Designing a minibinder for a DUF4325 domain-containing protein

The site on this target, a DUF4325 domain-containing protein from Candidatus Altarchaeales, posed a problem of mixed chemistry. Its loops and helices placed nonpolar side chains among hydroxyl groups, a histidine and charges of both signs, and covering such groups costs them their contact with water.

The target sequence was: MKEINVSIFQILKRDIGGYRHEIQYIRNTIEEKMQSAKENVKVINVDFKEITLVTHSFADEIFSVKEGFEKQNKKVEFINMNDDVRKMIEIIHRRRPYILKNREEAISKHTYPDADKIIRVVAN

The starting design, a 76-residue minibinder, was: DDEEERERALVEIYEAMAQEIENEREEGDLEEARFFVRVVMRNLGKRRAEFSEEDYDRLYEQLLELLIRLVEEEEQ

The predicted pose of the binder on its target:
């Protein structure tokens, strides 16, 4: 097997990708499927079927997952996005360098957005 | 597995999205902010039953205020 599929909806049991920390569950699932494969995995399909909304933090972190596996010579594909989610993902991707810069500026000025308080929700 | 905790998580998610849309508006990305607020409001409306009346009305009013401001700024 040279491809694996990872379903966001099946992992989260919700149609919203809401929190940055939820990406760790997706990352863990990718690693488990790669370890169970009999062959070296080359393509990782992140399946957005049934996902209707993504937050900026969720999308930012899923790109970090994509970049991380691409450094290991894996191809990461986002598949089955509806038109709205695809556009949300594209917009967030274009803004990603700017989003990171603004977070660094807020931290350096000793201001913390309320979004940091939200990140601690445990999905169990 | 408390239903109140699930509603609180949803409220937090929508509030975080509203804040990010406000950040986009402040940065001058008005078309992107308008697209996002429209998608978020449509999604919120489809899940009215998952919220108390108080939480839904607060979230809806917050997003509606954003949309109105974005429409007014578009005319500038």
């Amino acid at each position: 097997m040279k491809e694996i599929n990872v379903s966001i909806f099946q992992i989260l049991k919700r149609d919203i990708g809401g929190y940055r920390h939820e990406i760790q569950y997706i990352r863990n699932t990718i690693e488990e499927k790669m370890q169970s494969a009999k062959e070296n995995v080359k393509v990782i399909n992140v399946d957005f079927k049934e996902i209707t909304l993504v937050t900026h933090s969720f999308a930012d972190e899923i790109f970090s997952v994509k970049e991380g596996f691409e450094k290991q010579n894996k191809k990461v594909e986002f598949i089955n996005m509806n038109d709205d989610v695809r556009k949300m993902i594209e917009i967030i991707h274009r803004r990603r360098p700017y989003i990171l810069k603004n977070r660094e500026e807020a931290i350096s000025k000793h201001t913390y957005p309320d979004a940091d308080k939200i990140i601690r929700v445990v999905a169990n | 597995d408390d239903e109140e905790e699930r509603e609180r998580a949803l409220v937090e998610i929508y509030e975080a999205m509203a804040q990010e849309i406000e950040n986009e508006r402040e940065e001058g990305d008005l078309e992107e902010a308008r697209f996002f607020v429209r998608v978020v409001m449509r999604n919120l409306g489809k899940r009215r039953a998952e919220f108390s009346e108080e939480d839904y009305d607060r979230l809806y009013e917050q997003l509606l205020e954003l949309l109105i401001r974005l429409v007014e700024e578009e005319e500038q």

All structures and outcomes here were predicted by a model, and none was tested experimentally. The binder faced the target with its first two helices, and each step applied changes to the best design so far.

The first step combined E20R and V39E. Binder E20, in helix 1, lay against target H56, and binder V39, in helix 2, against target D84 and M88. The variant's predicted affinity for the target decreased sharply, and it was dropped. No reliable binding arrangement emerged. A carboxylate beside target D84 may have been repelled, but the charge reversal at binder position 20 could equally have been responsible.

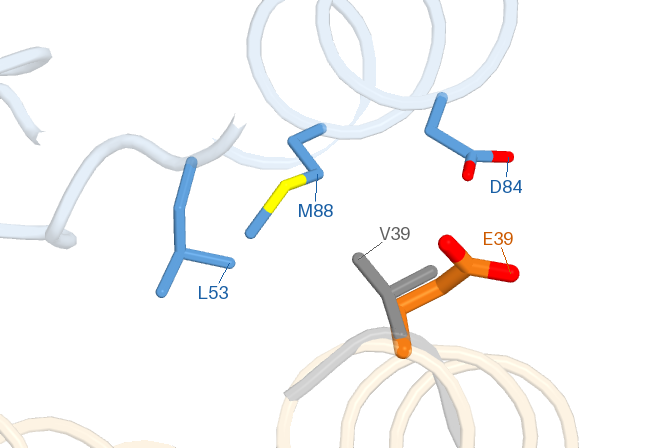
V39E, overlaid on the earlier pose, is shown with the old side chain in gray, the new one in orange and target L53, D84 and M88 in blue. Throughout, dashed lines are the polar contacts of just the one model drawn; some don't hold up in repeat predictions, and the text doesn't count them.

The next step made I13S in helix 1, where the isoleucine rested on target loop residues G18 and Y19. Here the change greatly lowered predicted binding, and I13 stayed. The model could not place the variant with confidence. Serine was probably too small and polar to cover this loop.

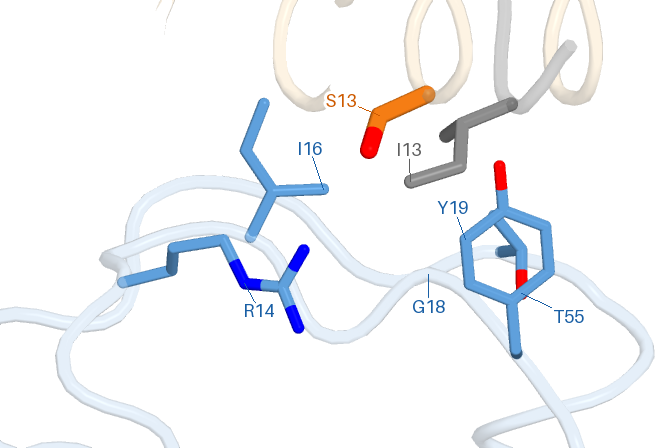
I13S is shown with target R14, I16, G18 and Y19.

E12I, I13V, E27K and F36Y came together. Binder E12 hydrogen-bonded to target Y19, binder I13 met target G18 and Y19, and binder E27 formed a salt bridge with target R95. In helix 2, binder F36 touched target H56, M88, I91 and I92. Modelled binding deteriorated badly, so the starting design stood. Without a dependable complex, the loss could not be traced to any one change.

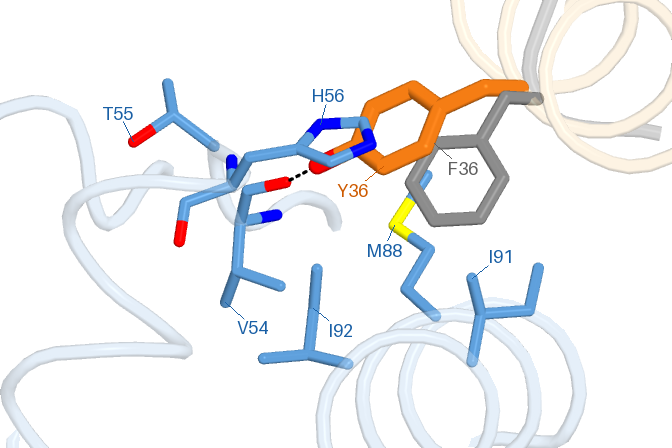
F36Y is shown with target H56, M88, I91 and I92.

V39A shortened the binder side chain lying against target D84 and M88. It left the design a stronger predicted binder and was carried forward. Alanine only grazed target L53, D84 and M88, but binder I13 now reached target R14, and binder E20 gained contact with target T55 and a hydrogen bond to the target H56 backbone. Some contacts lapsed, including the salt bridge from binder D29 to target R95. The smaller residue may have let helix 1 settle more favorably.

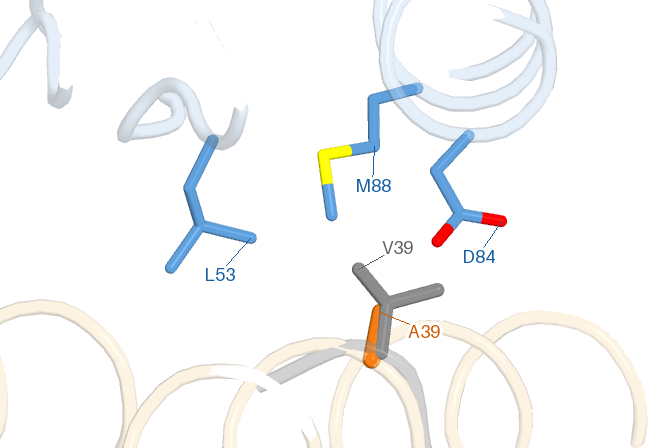
V39A is shown with target L53, D84 and M88.

I13M, E20D, F35S and F36Y followed. Binder I13 covered target R14, G18 and Y19, binder E20 hydrogen-bonded to target H56 and S57, and both phenylalanines touched target M88 and I91. The variant's computed affinity decreased, and it was set aside. Binder M13 added target I16, and binder Y36 bonded to the target V54 backbone, but binder D20 lost target S57 and binder S35 merely brushed target K87. Shortening positions 20 and 35 plausibly outweighed the gains.

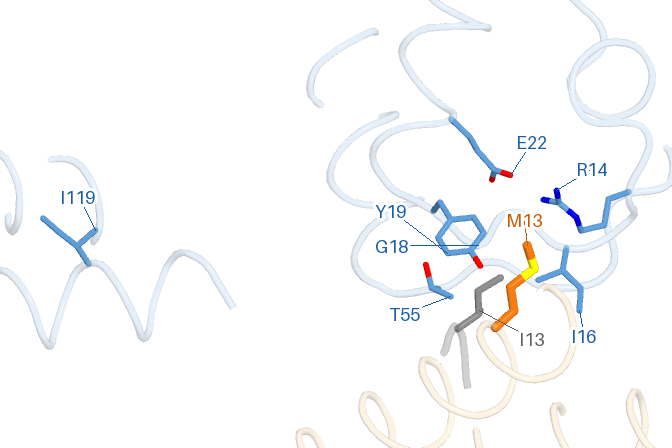
I13M is shown with target R14, I16, G18 and Y19.

Another step joined Q19S, D29E, F36Y and E65S. Binder F36 sat against target H56, M88, I91 and I92, binder loop residue D29 skimmed target R95, and the others had no lasting target contact. Here the changes raised predicted binding, and all were kept. Binder Y36 retained target H56 and M88, while binder E20 lost its bond to the target H56 side chain. Tyrosine may have suited this partly polar patch, but the contacts did not explain the gain.

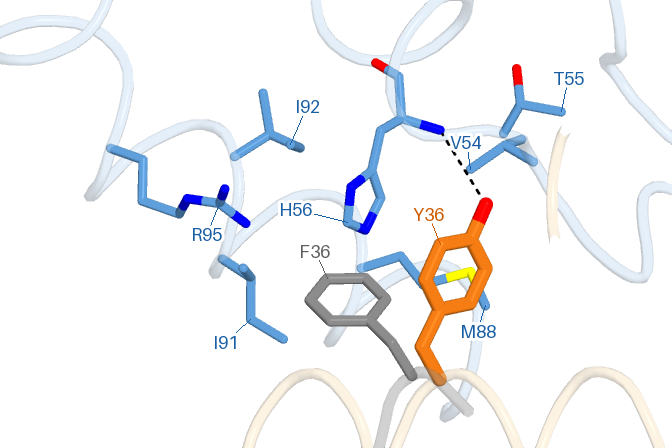
F36Y is shown with target V54, T55, H56 and M88.

E12S, Y14E, E32F and Y36W were tried next. Binder E12 bonded to target Y19, binder Y14 touched target I16, binder E32 met target I91 and paired with target R94 and R95, and binder Y36 lay on target H56 and M88. Predicted binding deteriorated severely, and the set was discarded. No credible complex was found. Lost salt bridges or crowding by tryptophan were possible, untested causes.

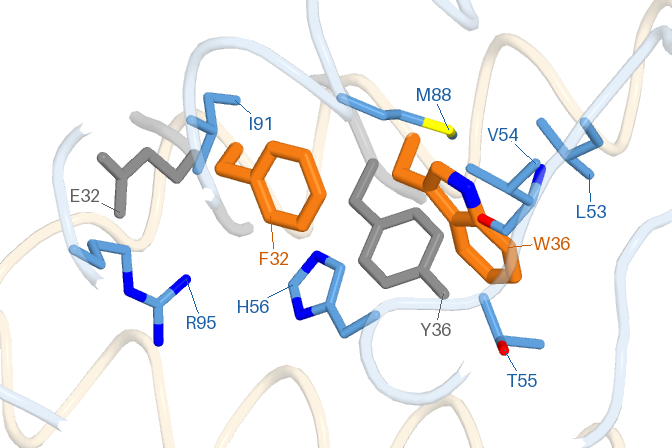
E32F and Y36W, overlaid on the earlier pose, are shown with target H56, M88, I91 and R95.

The following step made E12Q, N23L, E24R and R42Y. Binder E12 bonded to target Y19, binder E24 to target H56 and R95, and binder R42 to target D84; binder N23 had no regular partner. The changes left a far weaker predicted binder and were not kept. Its placement was uncertain, though removing salt bridges and putting arginine near target R95 could have spoiled the charge match.

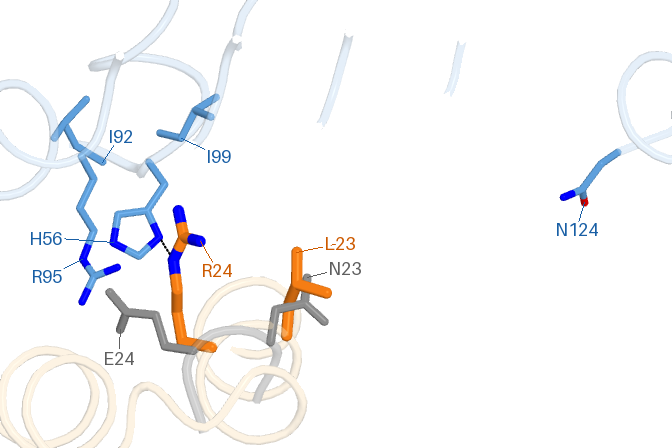
E24R and N23L are shown with target H56, I92 and R95.

N23Q in helix 1 and Q62I in helix 3 altered binder residues without stable target contacts. The variant's predicted affinity increased, making it the best design so far. Neither new residue engaged the target consistently, so the contacts offered no explanation.

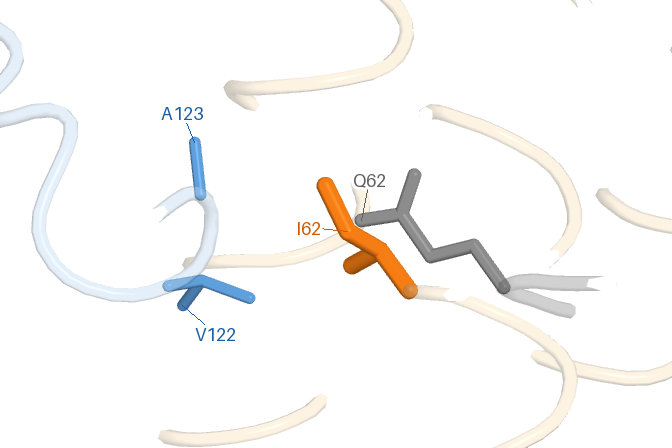
Q62I is shown with target V122 and A123.

Next came E20F, A39V, N43S and R58K. Binder E20 hydrogen-bonded to target H56 and S57, binder A39 grazed target L53 and D84, and binder N43 bonded to target T52 and touched target L53. Binder R58 had no persistent contact. Here the changes steeply lowered modelled binding and were dropped. The binder shifted, with F20 against target H56, I92 and I99, V39 back on target D84 and M88, and S43 on target L53 alone. Lost hydrogen bonds and the reversal of V39A probably both contributed.

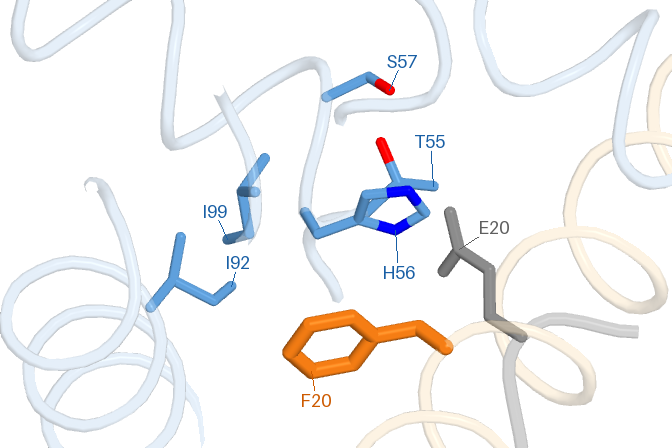
E20F is shown with target T55, H56, S57, I92 and I99.

E20M and E24T replaced helix 1 glutamates. Binder E20 bonded to the backbone of target H56 and S57, while binder E24 bonded to target H56 and paired with target R95. Computed binding deteriorated greatly, and the glutamates stayed. Binder M20 simply leaned on target H56, and binder T24 scarcely reached target R95. Neutral side chains apparently could not replace this pair of carboxylates.

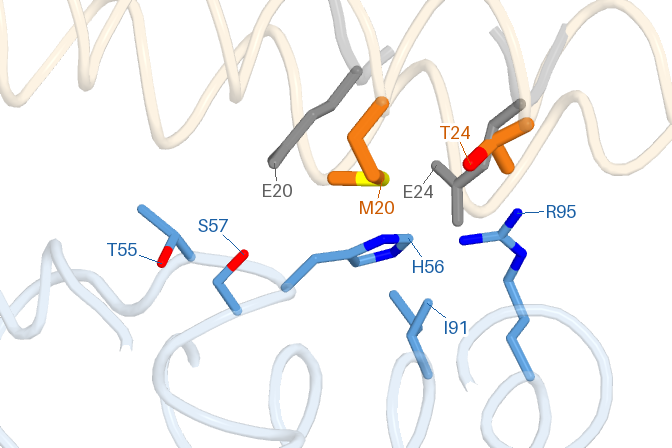
E20M and E24T are shown with target H56, S57 and R95.

I13L moved the branch point of the binder side chain covering target R14, G18 and Y19. It left a weaker predicted binder, and the best design so far was unchanged. Leucine reached target I16, G18 and Y19 but not target R14. Binder L10 also lost that arginine, and binder E12 its bond to target Y19, suggesting that shape mattered here along with hydrophobicity.

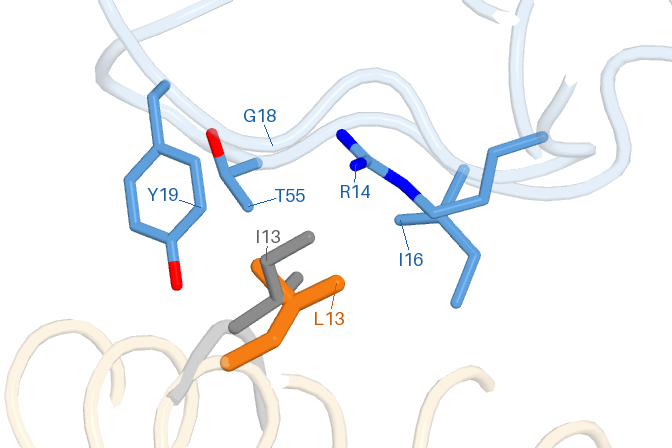
I13L is shown with target R14, I16, G18 and Y19.

I13L was then combined with A16F, E29R and N43T. Binder I13 covered the same target loop, binder N43 met target T52 and L53, and binder A16 and E29 had no settled contacts. The variant's predicted affinity increased, and all the changes were carried forward. Binder F16 spread across target Y19, T55 and S57, while binder L13 touched target R14, I16, G18 and Y19 and made a backbone hydrogen bond with that tyrosine. Binder T43 met target I16, and binder R29 lay against target R95 despite their like charges. Since leucine alone had hurt, its companions evidently made the difference. The new ring was a plausible contributor but was never tested separately.

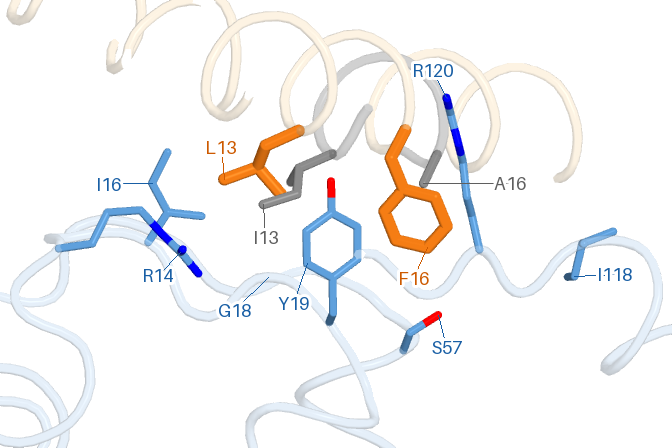
I13L and A16F are shown with target R14, I16, Y19 and S57.

L13S and E15D changed the binder leucine on the target loop around Y19 and a nearby binder glutamate with no regular target partner. Here the pair sharply lowered predicted binding and was discarded. Binder S13 touched only target I16, and binder D15 remained unengaged. Together with I13S, this pointed to a need for nonpolar bulk at position 13.

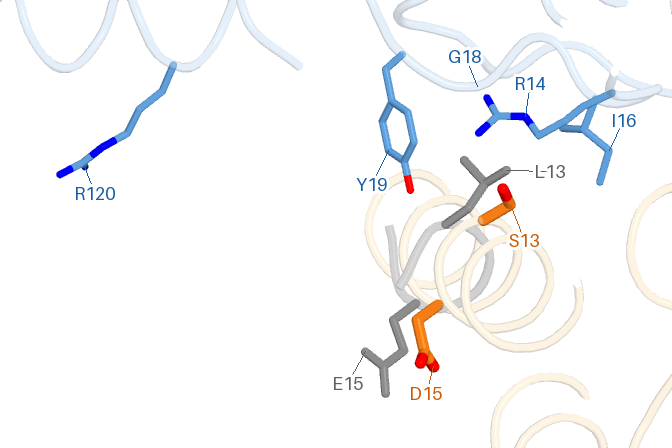
L13S and E15D are shown with target R14, I16, G18 and Y19.

M17K and Y36M came next. Binder M17 rested on target I16 and T55, and binder Y36 on target H56 and M88. Modelled binding deteriorated heavily, and neither change was kept. The complex was too uncertain to interpret, although burying a lysine charge and removing an aromatic ring could each have been costly.

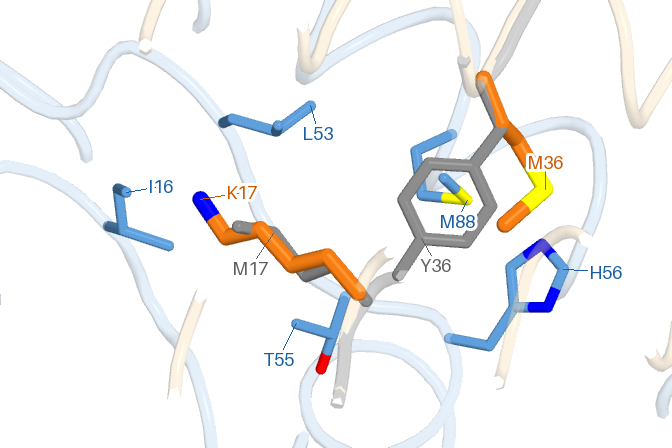
Y36M and M17K, overlaid on the earlier pose, are shown with target I16, T55, H56 and M88.

E15R reversed the charge of a helix 1 residue lacking any lasting target contact. It left the design about as good a predicted binder, and E15 was retained. Arginine found no stable partner either, which probably explained the tolerance.

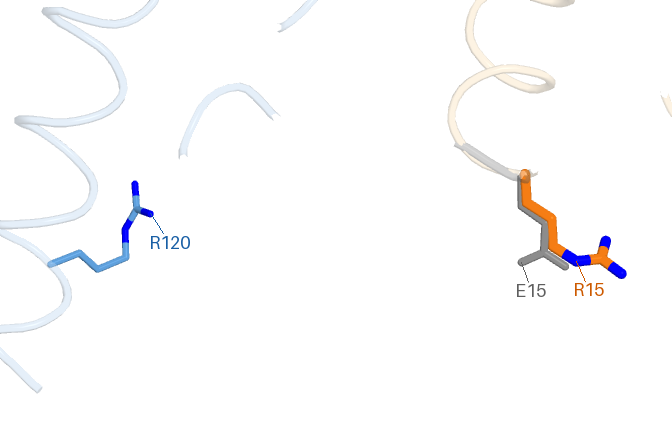
E15R is shown with target R120.

Another step made E12R, F16L, Q23V and F35M. Binder F16 covered target Y19, T55 and S57, and binder F35 covered target D84, K87, M88 and I91. Binder E12 only brushed target Y19, and binder Q23 was unengaged. The variant's computed affinity decreased greatly, and it was dropped. Binder L16 kept only target Y19, and binder M35 only target K87 and I91, while the other changes added no contacts. Losing the broad aromatic faces was the likeliest cause.

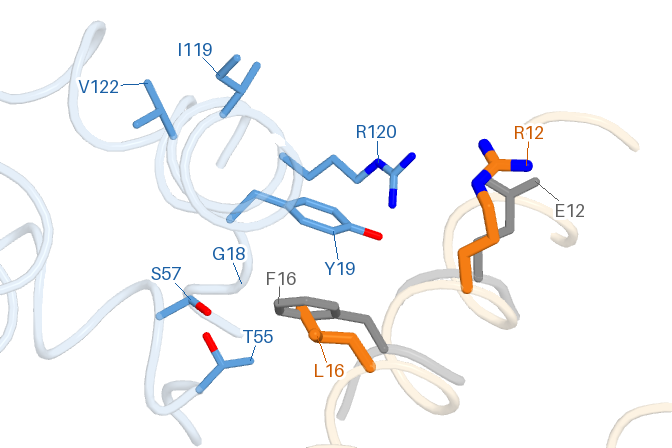
F16L and E12R are shown with target Y19, T55 and S57.

Y14F, E24L, Y36E and V40A were made together. Binder Y14 touched target I16, binder E24 target H56 and R95, binder Y36 target H56 and M88, and binder V40 target L53. Here the changes lowered predicted binding by a wide margin and were set aside. Binder E36 hydrogen-bonded to target H56, but the salt bridge to target R95 vanished, binder F14 left target I16, and binder A40 hardly reached target L53. Binder F16 also lost target T55 and S57. New hydrogen bonds apparently could not repay these losses.

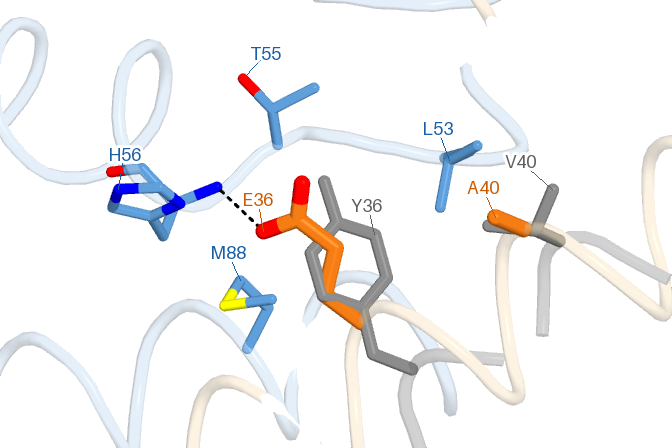
Y36E and V40A are shown with target L53, T55, H56 and M88.

Q23V and R42A replaced an unengaged binder glutamine and the binder arginine paired with target D84. Predicted binding remained comparable, and the best design so far stood. Binder V23 skimmed target R120 and N124, binder A42 had no consistent contact, and binder T43 moved from target I16 to L53. The salt bridge seemed dispensable, unless the valine offset its loss.

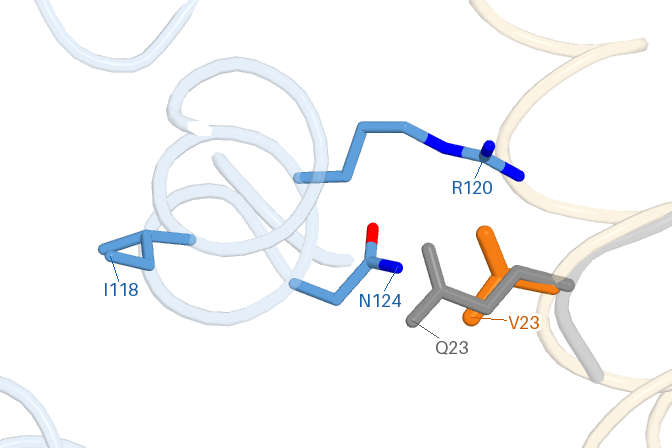
Q23V is shown with target I118, R120 and N124.

The overall best design came from the step that combined I13L, A16F, E29R and N43T, and its predicted binding was far better than at the start. Relative to the starting design, it carried I13L, A16F, Q19S, N23Q, D29R, F36Y, V39A, N43T, Q62I and E65S.

Its sequence was: DDEEERERALVELYEFMASEIEQEREEGRLEEARFYVRAVMRTLGKRRAEFSEEDYDRLYEILLSLLIRLVEEEEQ

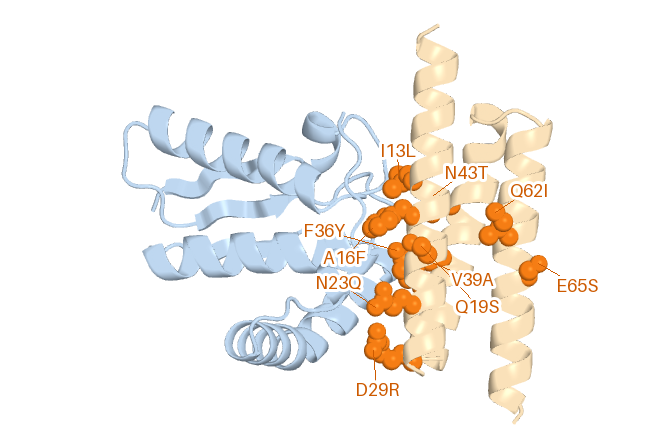
The whole final complex is shown with the target in pale blue, the binder in pale orange and side chains differing from the start as orange spheres.

The predictions favored a binder whose first helix covered the target loop from R14 to Y19, and nearby target T55, with large nonpolar side chains: a branched one at position 13, phenylalanine at 16 and methionine at 17. Leucine at 13 came out ahead only alongside other changes. Farther along, they favored glutamate at binder position 20, for hydrogen bonds to target H56 and S57, and at position 24, opposite target R95. On helix 2 they favored aromatic rings at 35 and 36 around target M88, and a small alanine at 39 beside valine at 40 over target L53. Only V39A was shown to help on its own, and most other preferences were inferred from grouped changes.

The predictions argued against serine at binder position 13 and, less directly, against replacing the glutamates at 20 and 24, removing the rings at 16, 35 and 36, or putting charge at 17 or 39. The charge at binder position 15 and the salt bridge from binder R42 appeared to matter little.